The residue that stands out at this site is a tryptophan, set in a loop of the target beside strands that offer tyrosine, methionine and polar side chains. The target is a glyoxalase/fosfomycin resistance/dioxygenase domain-containing protein from Bacteroidota, and the binder is a 94-residue minibinder. All structures and outcomes here were computed by a prediction model, not measured, and real binding may differ.

Target: MGFKLNPGNNVYIMLQPDTRKETKQLFDALAKGGVVEQDLQDMFWGDYYGSCKDKFGVQWMFNCTEKK
Starting binder: DNSDFFSIAKYLNRLINEAVSPKDIREIIFRQLPGNFIEVTIKFRSDLSEDELEEDERRIVDVLEEHGIKPFDPYADGNIIIFEVSVDDFRFLQ

The predicted pose of the binder on its target:
């Protein structure tokens, strides 16, 4: 068992919801009272991507492949 | 540095999703570890076959290595793959 825990470690959680609507809803809910790091937008390669830090300091990324 | 962690996590997310079908991936957790390592936990959709999961793992390792990033201590448990990368492999982002 090589797994180590370190109190105070940073974490990013990437979620990949199936739809742009769900992605927007989750992103807005998690960013409420927190910080938008990158607003949800269509990236050059076609994905709907964004990142935020919620009010508890948890860091989130969203990547959705549903086309516009 | 928190900006370094974000930049690395974002870059890793892009490479992993480039390597395999984005529909195969449900969640990725990036966790900063001591010693300038990052633990990467990838949760795939639960209905992938063992062969499909093995192929996805291979493609991810290949893409990472093509970009100079060496995954360490890979471990698989069901539809989850865990490995570590060194922050030092991402010096070009700074």
């Amino acid at each position: 068992m090589g797994f180590k825990l370190n109190p105070g470690n940073n974490v990013y959680i990437m979620l990949q919801p199936d739809t742009r609507k769900e992605t927007k809803q989750l992103f807005d809910a998690l960013a409420k009272g927190g910080v938008v790091e990158q607003d949800l937008q269509d990236m050059f390669w076609g994905d709907y991507y964004g990142s935020c830090k919620d009010k508890f300091g948890v860091q989130w990324m969203f990547n959705c492949t549903e086309k516009k | 540095d928190n900006s370094d962690f974000f930049s690395i996590a974002k870059y890793l997310n892009r490479l992993i999703n480039e390597a395999v079908s984005p529909k195969d991936i449900r969640e990725i957790i990036f966790r900063q570890l001591p010693g300038n390592f990052i633990e990467v936990t990838i949760k795939f959709r639960s209905d992938l076959s063992e062969d499909e999961l093995e192929e996805d793992e291979r493609r991810i390792v290949d893409v990472l290595e093509e970009h100079g990033i060496k995954p360490f201590d890979p471990y698989a448990d069901g539809n989850i793959i865990i490995f570590e990368v060194s922050v030092d492999d991402f010096r070009f982002l700074q």

That tryptophan is the target's Trp45. In the starting model, the binder's first helix crossed the target's Tyr12, Tyr49, Ser51 and Met61, with Arg14 against Trp45. The binder's first strand, roughly residues 26 to 32, paired with the target strand running from Asn10 to Met14. Each mutant below was built on the reference, meaning the best design so far.

## Mutant 1: Leu33Asp and Glu39Met

The affinity of the Leu33Asp, Glu39Met mutant was predicted to be close to that of the reference. Binder residue 33 ends the first strand and residue 39 lies in the second. Neither had a steady target contact before or after, which probably explains why swapping a greasy residue for a charged one, and the reverse, mattered so little. The reference stayed as it was.

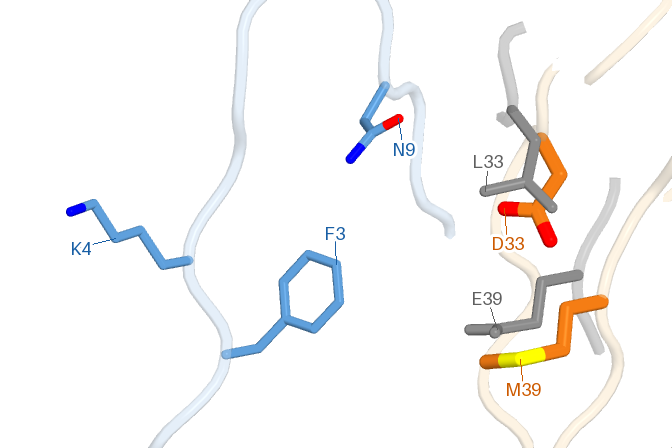
Close-up of Leu33Asp and Glu39Met, with the old side chains in gray, the new ones in orange and the target's Phe3, Lys4 and Asn9 in blue. Throughout, dashed lines are the polar contacts of just the one model drawn; the discussion ignores those that don't recur across predictions.

## Mutant 2: Arg31Asn and Gln32Ser

Arg31Asn with Gln32Ser vs. the reference: predicted equivalent. On the binder's first strand, Arg31 had packed on the target's Val11, and Asn31 still did. Gln32 had paired with the target's Asn10 through the backbone and also bonded to it through its side chain. Ser32 kept the backbone pairing, added Gly8 to it, and its side chain hydrogen-bonded to the backbone of the target's Asn6 and Asn10. A small polar residue could apparently still serve this polar loop. The reference was kept.

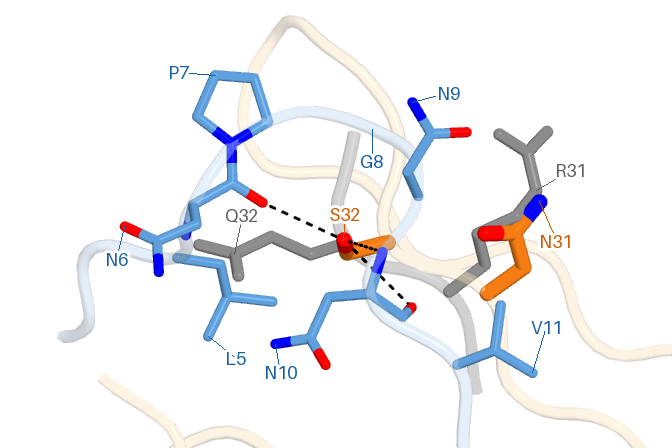
Close-up of Arg31Asn and Gln32Ser, with the target's Leu5, Asn6, Pro7, Gly8, Asn9, Asn10 and Val11.

## Mutant 3: Phe5Tyr

With Phe5Tyr in place, predicted binding fell. Phe5, on the binder's first helix, had packed on the target's Asn10, Val11 and Tyr12. The model could not place Tyr5 reliably, so its new contacts can't be read. One possible reason is that the added hydroxyl suited this packed spot poorly. The substitution was dropped.

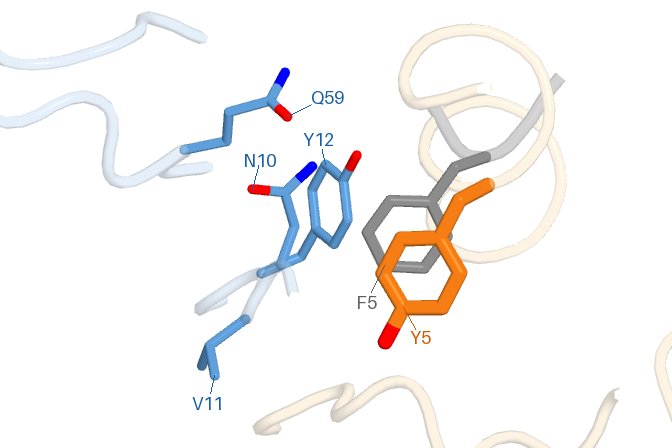
Close-up of Phe5Tyr, with the target's Asn10, Val11, Tyr12 and Gln59.

## Mutant 4: Phe6Tyr

Phe6Tyr in the binder was predicted to raise affinity for the target by a large margin. Phe6, also on the first helix, had packed on the target's Tyr12, Ser51 and Met61. Tyr6 kept all three contacts and added hydrogen bonds to Tyr49 and Ser51. The likely reason is that the hydroxyl gave those polar groups a partner while the ring stayed packed. Nearby, the binder's Asn13 picked up packing on the target's Met14 and Asn63. This mutant became the new reference.

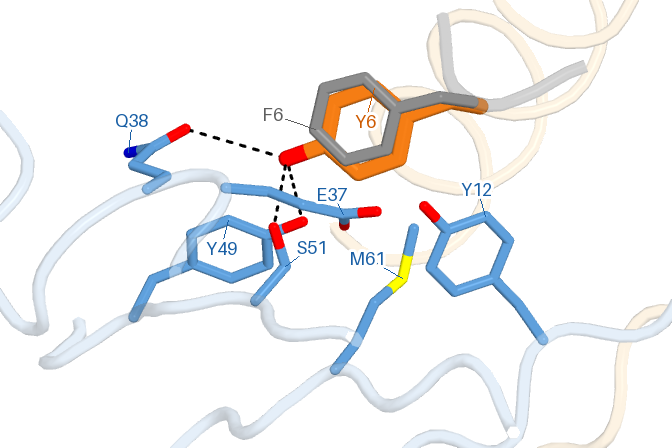
Close-up of Phe6Tyr, with the target's Tyr12, Glu37, Gln38, Tyr49, Ser51 and Met61.

## Mutant 5: Arg26Tyr and Ile28Val

Computationally, the binder carrying Arg26Tyr and Ile28Val compared very unfavorably with the reference. At the start of the first strand, Arg26 had paired with the target's Gln16 through the backbone and formed a salt bridge with Asp18. Tyr26 lost both and only grazed Met14, Leu15 and Gln16. Val28 kept its predecessor's backbone pairing and packing with the target's Met14. Losing the positive charge opposite Asp18 is therefore the likelier problem, though the two substitutions were never separated. The reference stood.

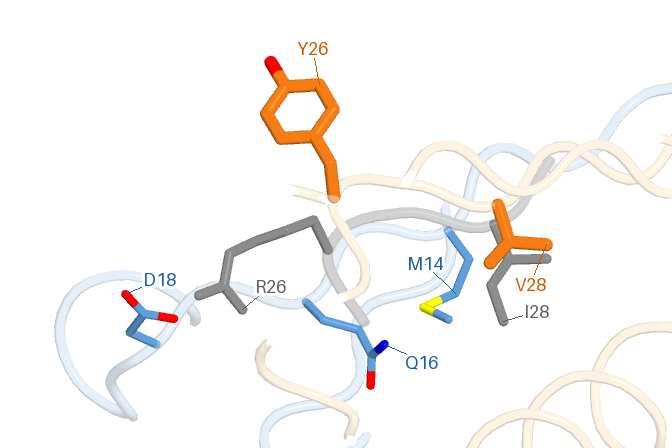
Close-up of Arg26Tyr and Ile28Val, with the target's Met14, Gln16 and Asp18.

## Mutant 6: Phe5Met and Lys10Leu

The affinity of the Phe5Met, Lys10Leu mutant was predicted to be higher than that of the reference. Both positions are on the first helix. Phe5 had packed on the target's Asn10, Val11 and Tyr12; Met5 exchanged Val11 for the target's Leu5. Lys10 had hydrogen-bonded to the target's Gln38 and packed on Tyr49; Leu10 gave up the bond but kept the packing. A nonpolar side chain may simply suit the tyrosine ring better, but the gain belongs to the pair. Both substitutions were carried forward in the new reference.

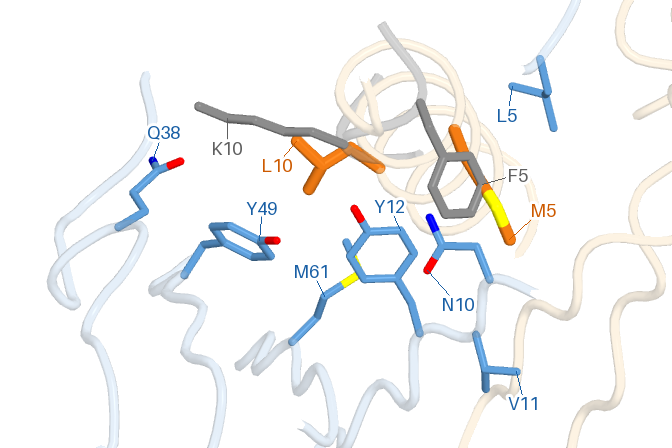
Close-up of Phe5Met and Lys10Leu, with the target's Leu5, Asn10, Val11, Tyr12, Gln38, Tyr49 and Met61.

## Mutant 7: Ile25Asn and Asp88Trp

Ile25Asn with Asp88Trp vs. the reference: predicted weaker. Ile25, in the loop before the first strand, had packed on the target's Gln16; Asn25 only brushed Gln16, Pro17 and Asp18. Asp88, on the third helix, had touched the target's Phe3 lightly, and Trp88 had no steady contact. The whole pose shifted, and the binder's Met5 lost its packing on the target's Leu5 and Asn10. The smaller, polar Asn25 may have anchored the loop less well, but Trp88 can't be cleared. The reference was unchanged.

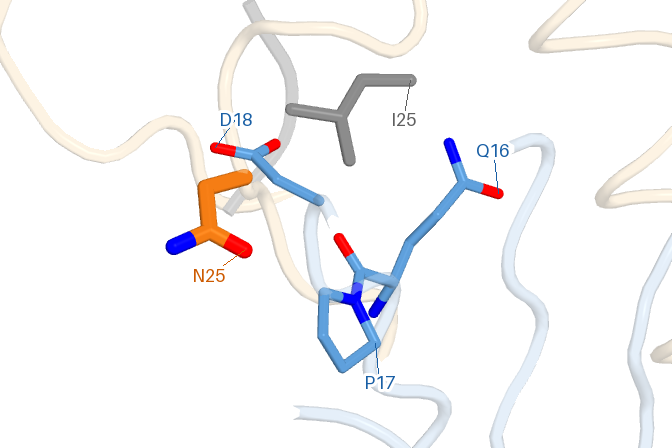
Close-up of Ile25Asn, with the old binder laid onto the new pose and the target's Gln16, Pro17 and Asp18.

## Mutant 8: Asn13Phe and Arg14Val

With Asn13Phe and Arg14Val in place, predicted binding fell sharply. On the first helix, Asn13 had packed on the target's Met14 and Asn63 and hydrogen-bonded to Gln16 and Asn63. Phe13 kept the packing and reached Trp45, but lost both bonds. Arg14 had packed on Trp45, which Val14 barely met. The likeliest reason is that phenylalanine could not replace asparagine's polar contacts, though Val14 may share the blame. Neither substitution was kept.

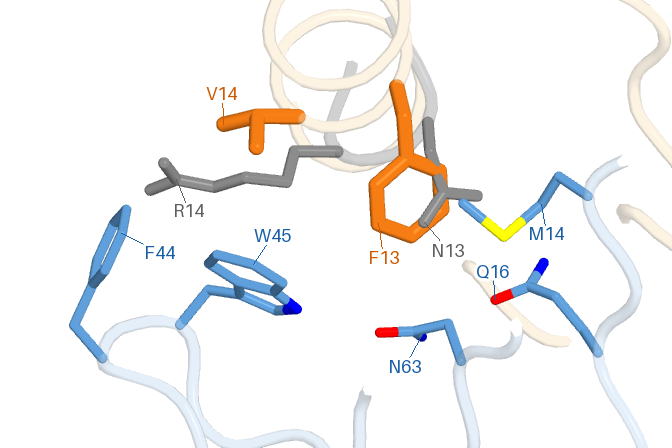
Close-up of Asn13Phe and Arg14Val, with the target's Met14, Gln16, Phe44, Trp45 and Asn63.

## Mutant 9: Ile28Asn and Gln32Ser

Ile28Asn with Gln32Ser was predicted to leave affinity for the target intact. Ile28 had both paired with and packed on the target's Met14; Asn28 kept only the backbone pairing. Ser32 held on to the pairing with Asn10, the packing on Leu5 and the side-chain bonds to the backbone of Asn6 and Asn10. Those preserved bonds may account for the level result. They don't explain why the loss of Tyr6's contacts with the target's Tyr49 cost nothing. The reference remained in place.

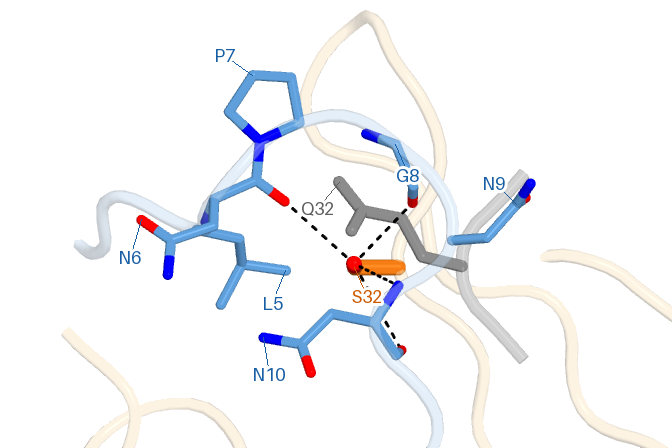
Close-up of Gln32Ser, with the target's Leu5, Asn6, Pro7, Gly8, Asn9 and Asn10.

## Mutant 10: Ala9Ile and Leu10Phe

Computationally, the binder carrying Ala9Ile and Leu10Phe compared very unfavorably with the reference. On the first helix, Ala9 had packed on the target's Met61, and Ile9 added Tyr12. Leu10 had packed on Tyr49, and Phe10 added Trp45. Yet Tyr6 lost its hydrogen bond to the target's Tyr49, and Met5 its packing on Asn10. The extra bulk probably disturbed the neighboring contacts, with no way to say which residue did more. The reference was retained.

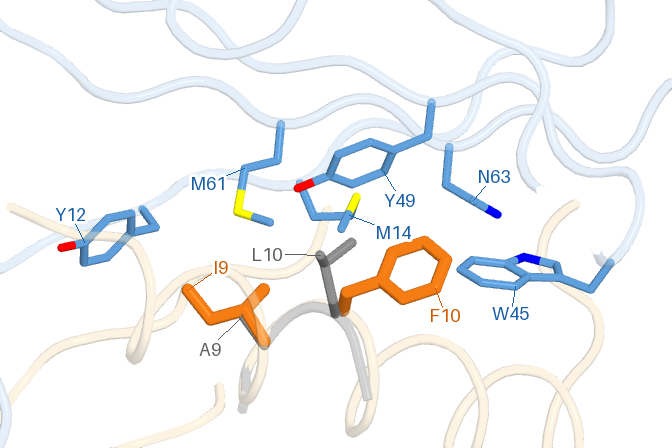
Close-up of Ala9Ile and Leu10Phe, with the target's Tyr12, Met14, Trp45, Tyr49, Met61 and Asn63.

## Mutant 11: Phe30Trp and Gln32Ala

The affinity of the Phe30Trp, Gln32Ala mutant was predicted to be far lower than that of the reference. On the first strand, Phe30 had paired with the target's Tyr12 and packed on Tyr12 and Met14; Trp30 kept all this and added Met61. Ala32 kept the backbone pairing with Asn10 but lost the side-chain bonds to the backbone of Asn6 and Asn10. Alanine has no polar side chain to make them, a plausible reason for the drop, although the larger Trp30 may have contributed. The reference carried on.

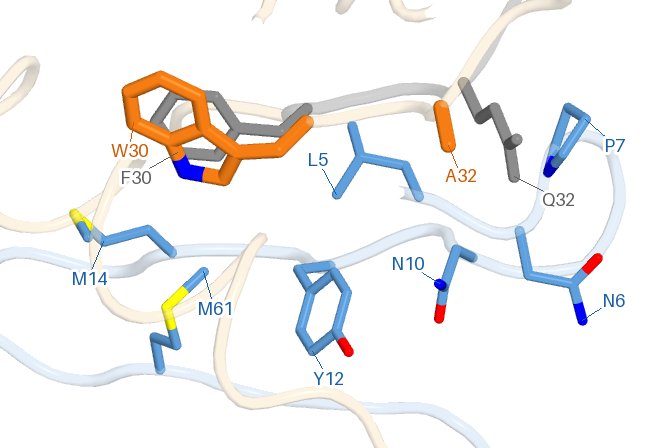
Close-up of Phe30Trp and Gln32Ala, with the target's Leu5, Asn6, Pro7, Asn10, Tyr12, Met14 and Met61.

## Mutant 12: Pro22His and Arg26Ile

Pro22His with Arg26Ile vs. the reference: predicted weaker. Pro22, in the loop after the first helix, had hydrogen-bonded to the target's Gln16 through its backbone and packed on Thr65. His22 only packed on Gln16. Arg26 had paired with Gln16 through the backbone, whereas Ile26 merely grazed Leu15. Fewer polar links to Gln16 probably hurt, but the two substitutions can't be told apart. Both were discarded.

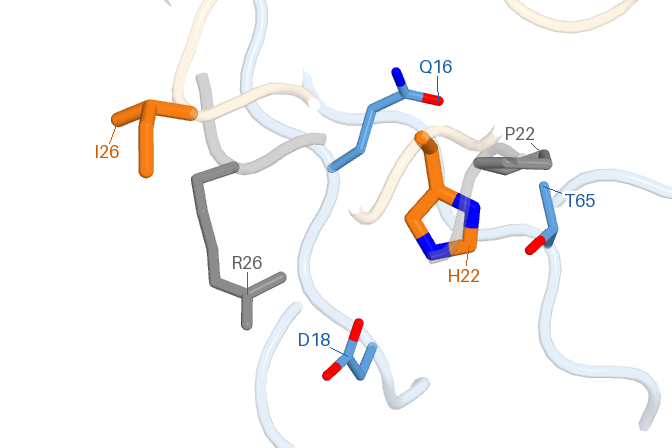
Close-up of Pro22His and Arg26Ile, with the target's Gln16, Asp18 and Thr65.

## Mutant 13: Asp1Ser

With Asp1Ser in place, predicted binding stayed level. Asp1, at the binder's flexible-looking start, had only skimmed the target's Asn6. Ser1 formed a backbone pairing with Lys4, and the binder's Phe90 now packed on the target's Phe3. These additions were perhaps too peripheral to count. The reference did not change.

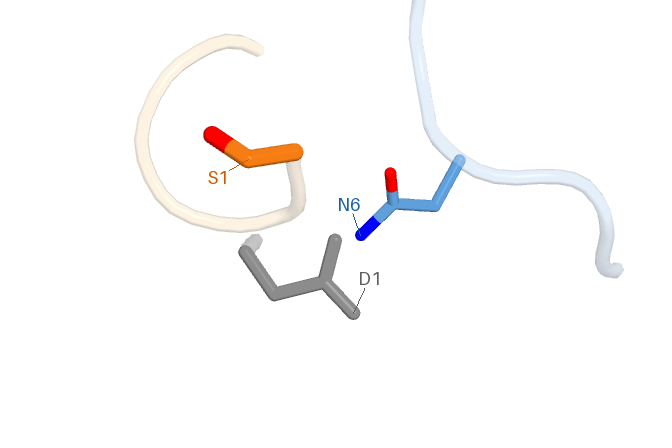
Close-up of Asp1Ser, with the target's Asn6.

## Mutant 14: Ser7Asn

Ser7Asn in the binder was predicted to leave affinity for the target intact. Residue 7 is on the first helix but had no steady target contact as serine or as asparagine, which fits the result. The binder's Arg91 gained a side-chain bond to the backbone of the target's Met1, without visible benefit. The reference stayed.

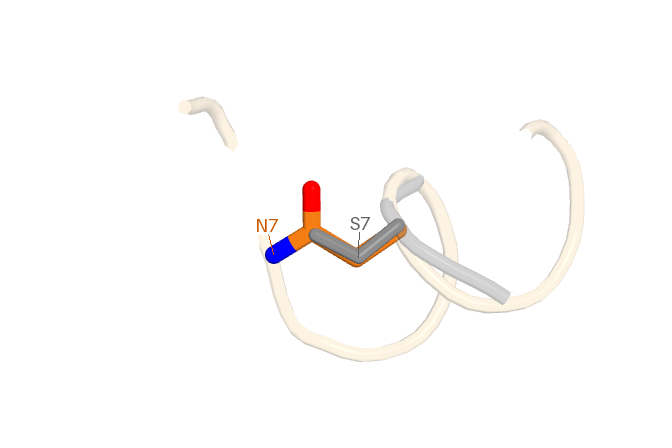
Close-up of Ser7Asn, with no target residue close enough to be drawn.

## Mutant 15: Asp1Ser and Ile28Met

Computationally, the binder carrying Asp1Ser and Ile28Met compared favorably with the reference. Ser1 again paired with the target's Lys4. Met28 kept the backbone pairing with the target's Met14, but the packing seen with Ile28 was no longer there. Asp1Ser alone had been neutral against this same reference, so the gain points to Met28 or to the combination. The contacts don't explain it. Both substitutions entered the new reference.

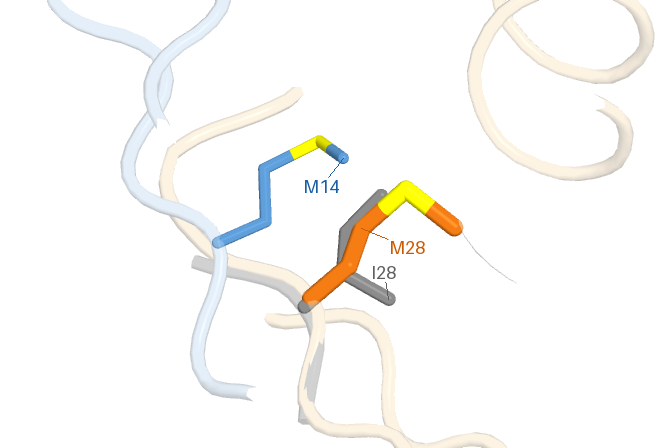
Close-up of Ile28Met, with the target's Met14.

## Mutant 16: Phe37Tyr

The affinity of the Phe37Tyr mutant was predicted to be close to that of the reference. Residue 37, on the binder's second strand, had no steady target contact with either side chain, so an added hydroxyl had little to act on. The binder's Asn13 lost its packing on the target's Asn63, at no evident cost. The substitution was not adopted.

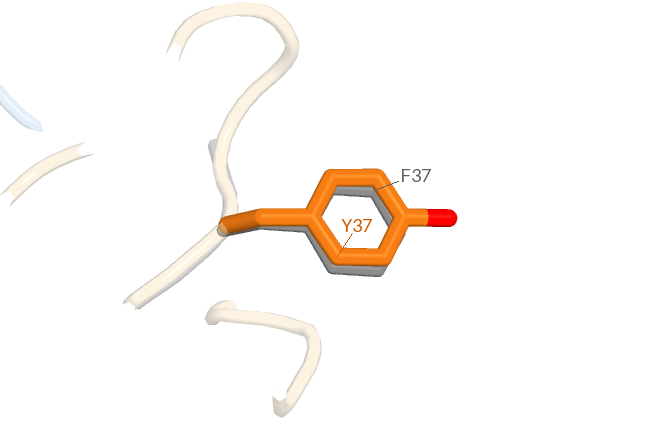
Close-up of Phe37Tyr, with no target residue close enough to be drawn.

## Where it ended up

The best design was mutant 15, which carried Asp1Ser, Phe5Met, Phe6Tyr, Lys10Leu and Ile28Met relative to the start. It was predicted to bind far better than the starting binder, with a confidently modelled interface.

Best design: SNSDMYSIALYLNRLINEAVSPKDIREMIFRQLPGNFIEVTIKFRSDLSEDELEEDERRIVDVLEEHGIKPFDPYADGNIIIFEVSVDDFRFLQ

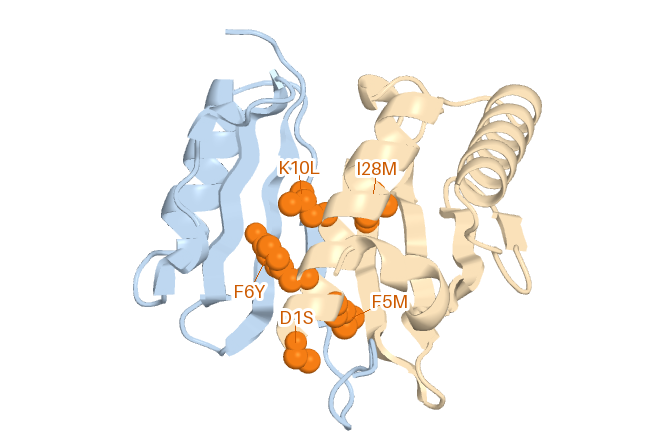
The whole final complex, with the target in pale blue, the binder in pale orange and the side chains that differ from the start as orange spheres.

## What this target wants from a binder

The predictions favor a first helix that is nonpolar where it packs and polar at chosen points. Position 6 gave the clearest lesson: tyrosine, tested alone, beat phenylalanine, apparently by bonding to the target's Tyr49 and Ser51. Methionine at 5 and leucine at 10 were favored as a pair, while tyrosine at 5 was not. Position 9 seems best left small, and 10 no larger than leucine, though those bulkier versions were only tried together. Asparagine at 13 and arginine at 14 look worth keeping, near the target's Gln16, Asn63 and Trp45.

On the first strand, the predictions favor arginine at 26, near the target's Asp18: both replacements did badly, each alongside another change. Position 28 accepted several side chains while its backbone pairing with Met14 held, and methionine was in the best design. Position 32 seems to want a polar side chain for the loop backbone at Asn6 and Asn10; serine passed twice, while alanine failed alongside Trp30. Phenylalanine at 30, proline at 22 and isoleucine at 25 are the safer choices, with the same doubt about paired changes.

What to avoid is added bulk on the packed helix face, and the loss of polar or charged groups that already have partners. Changes at 7, 33, 37 and 39, away from the target, are predicted to do little.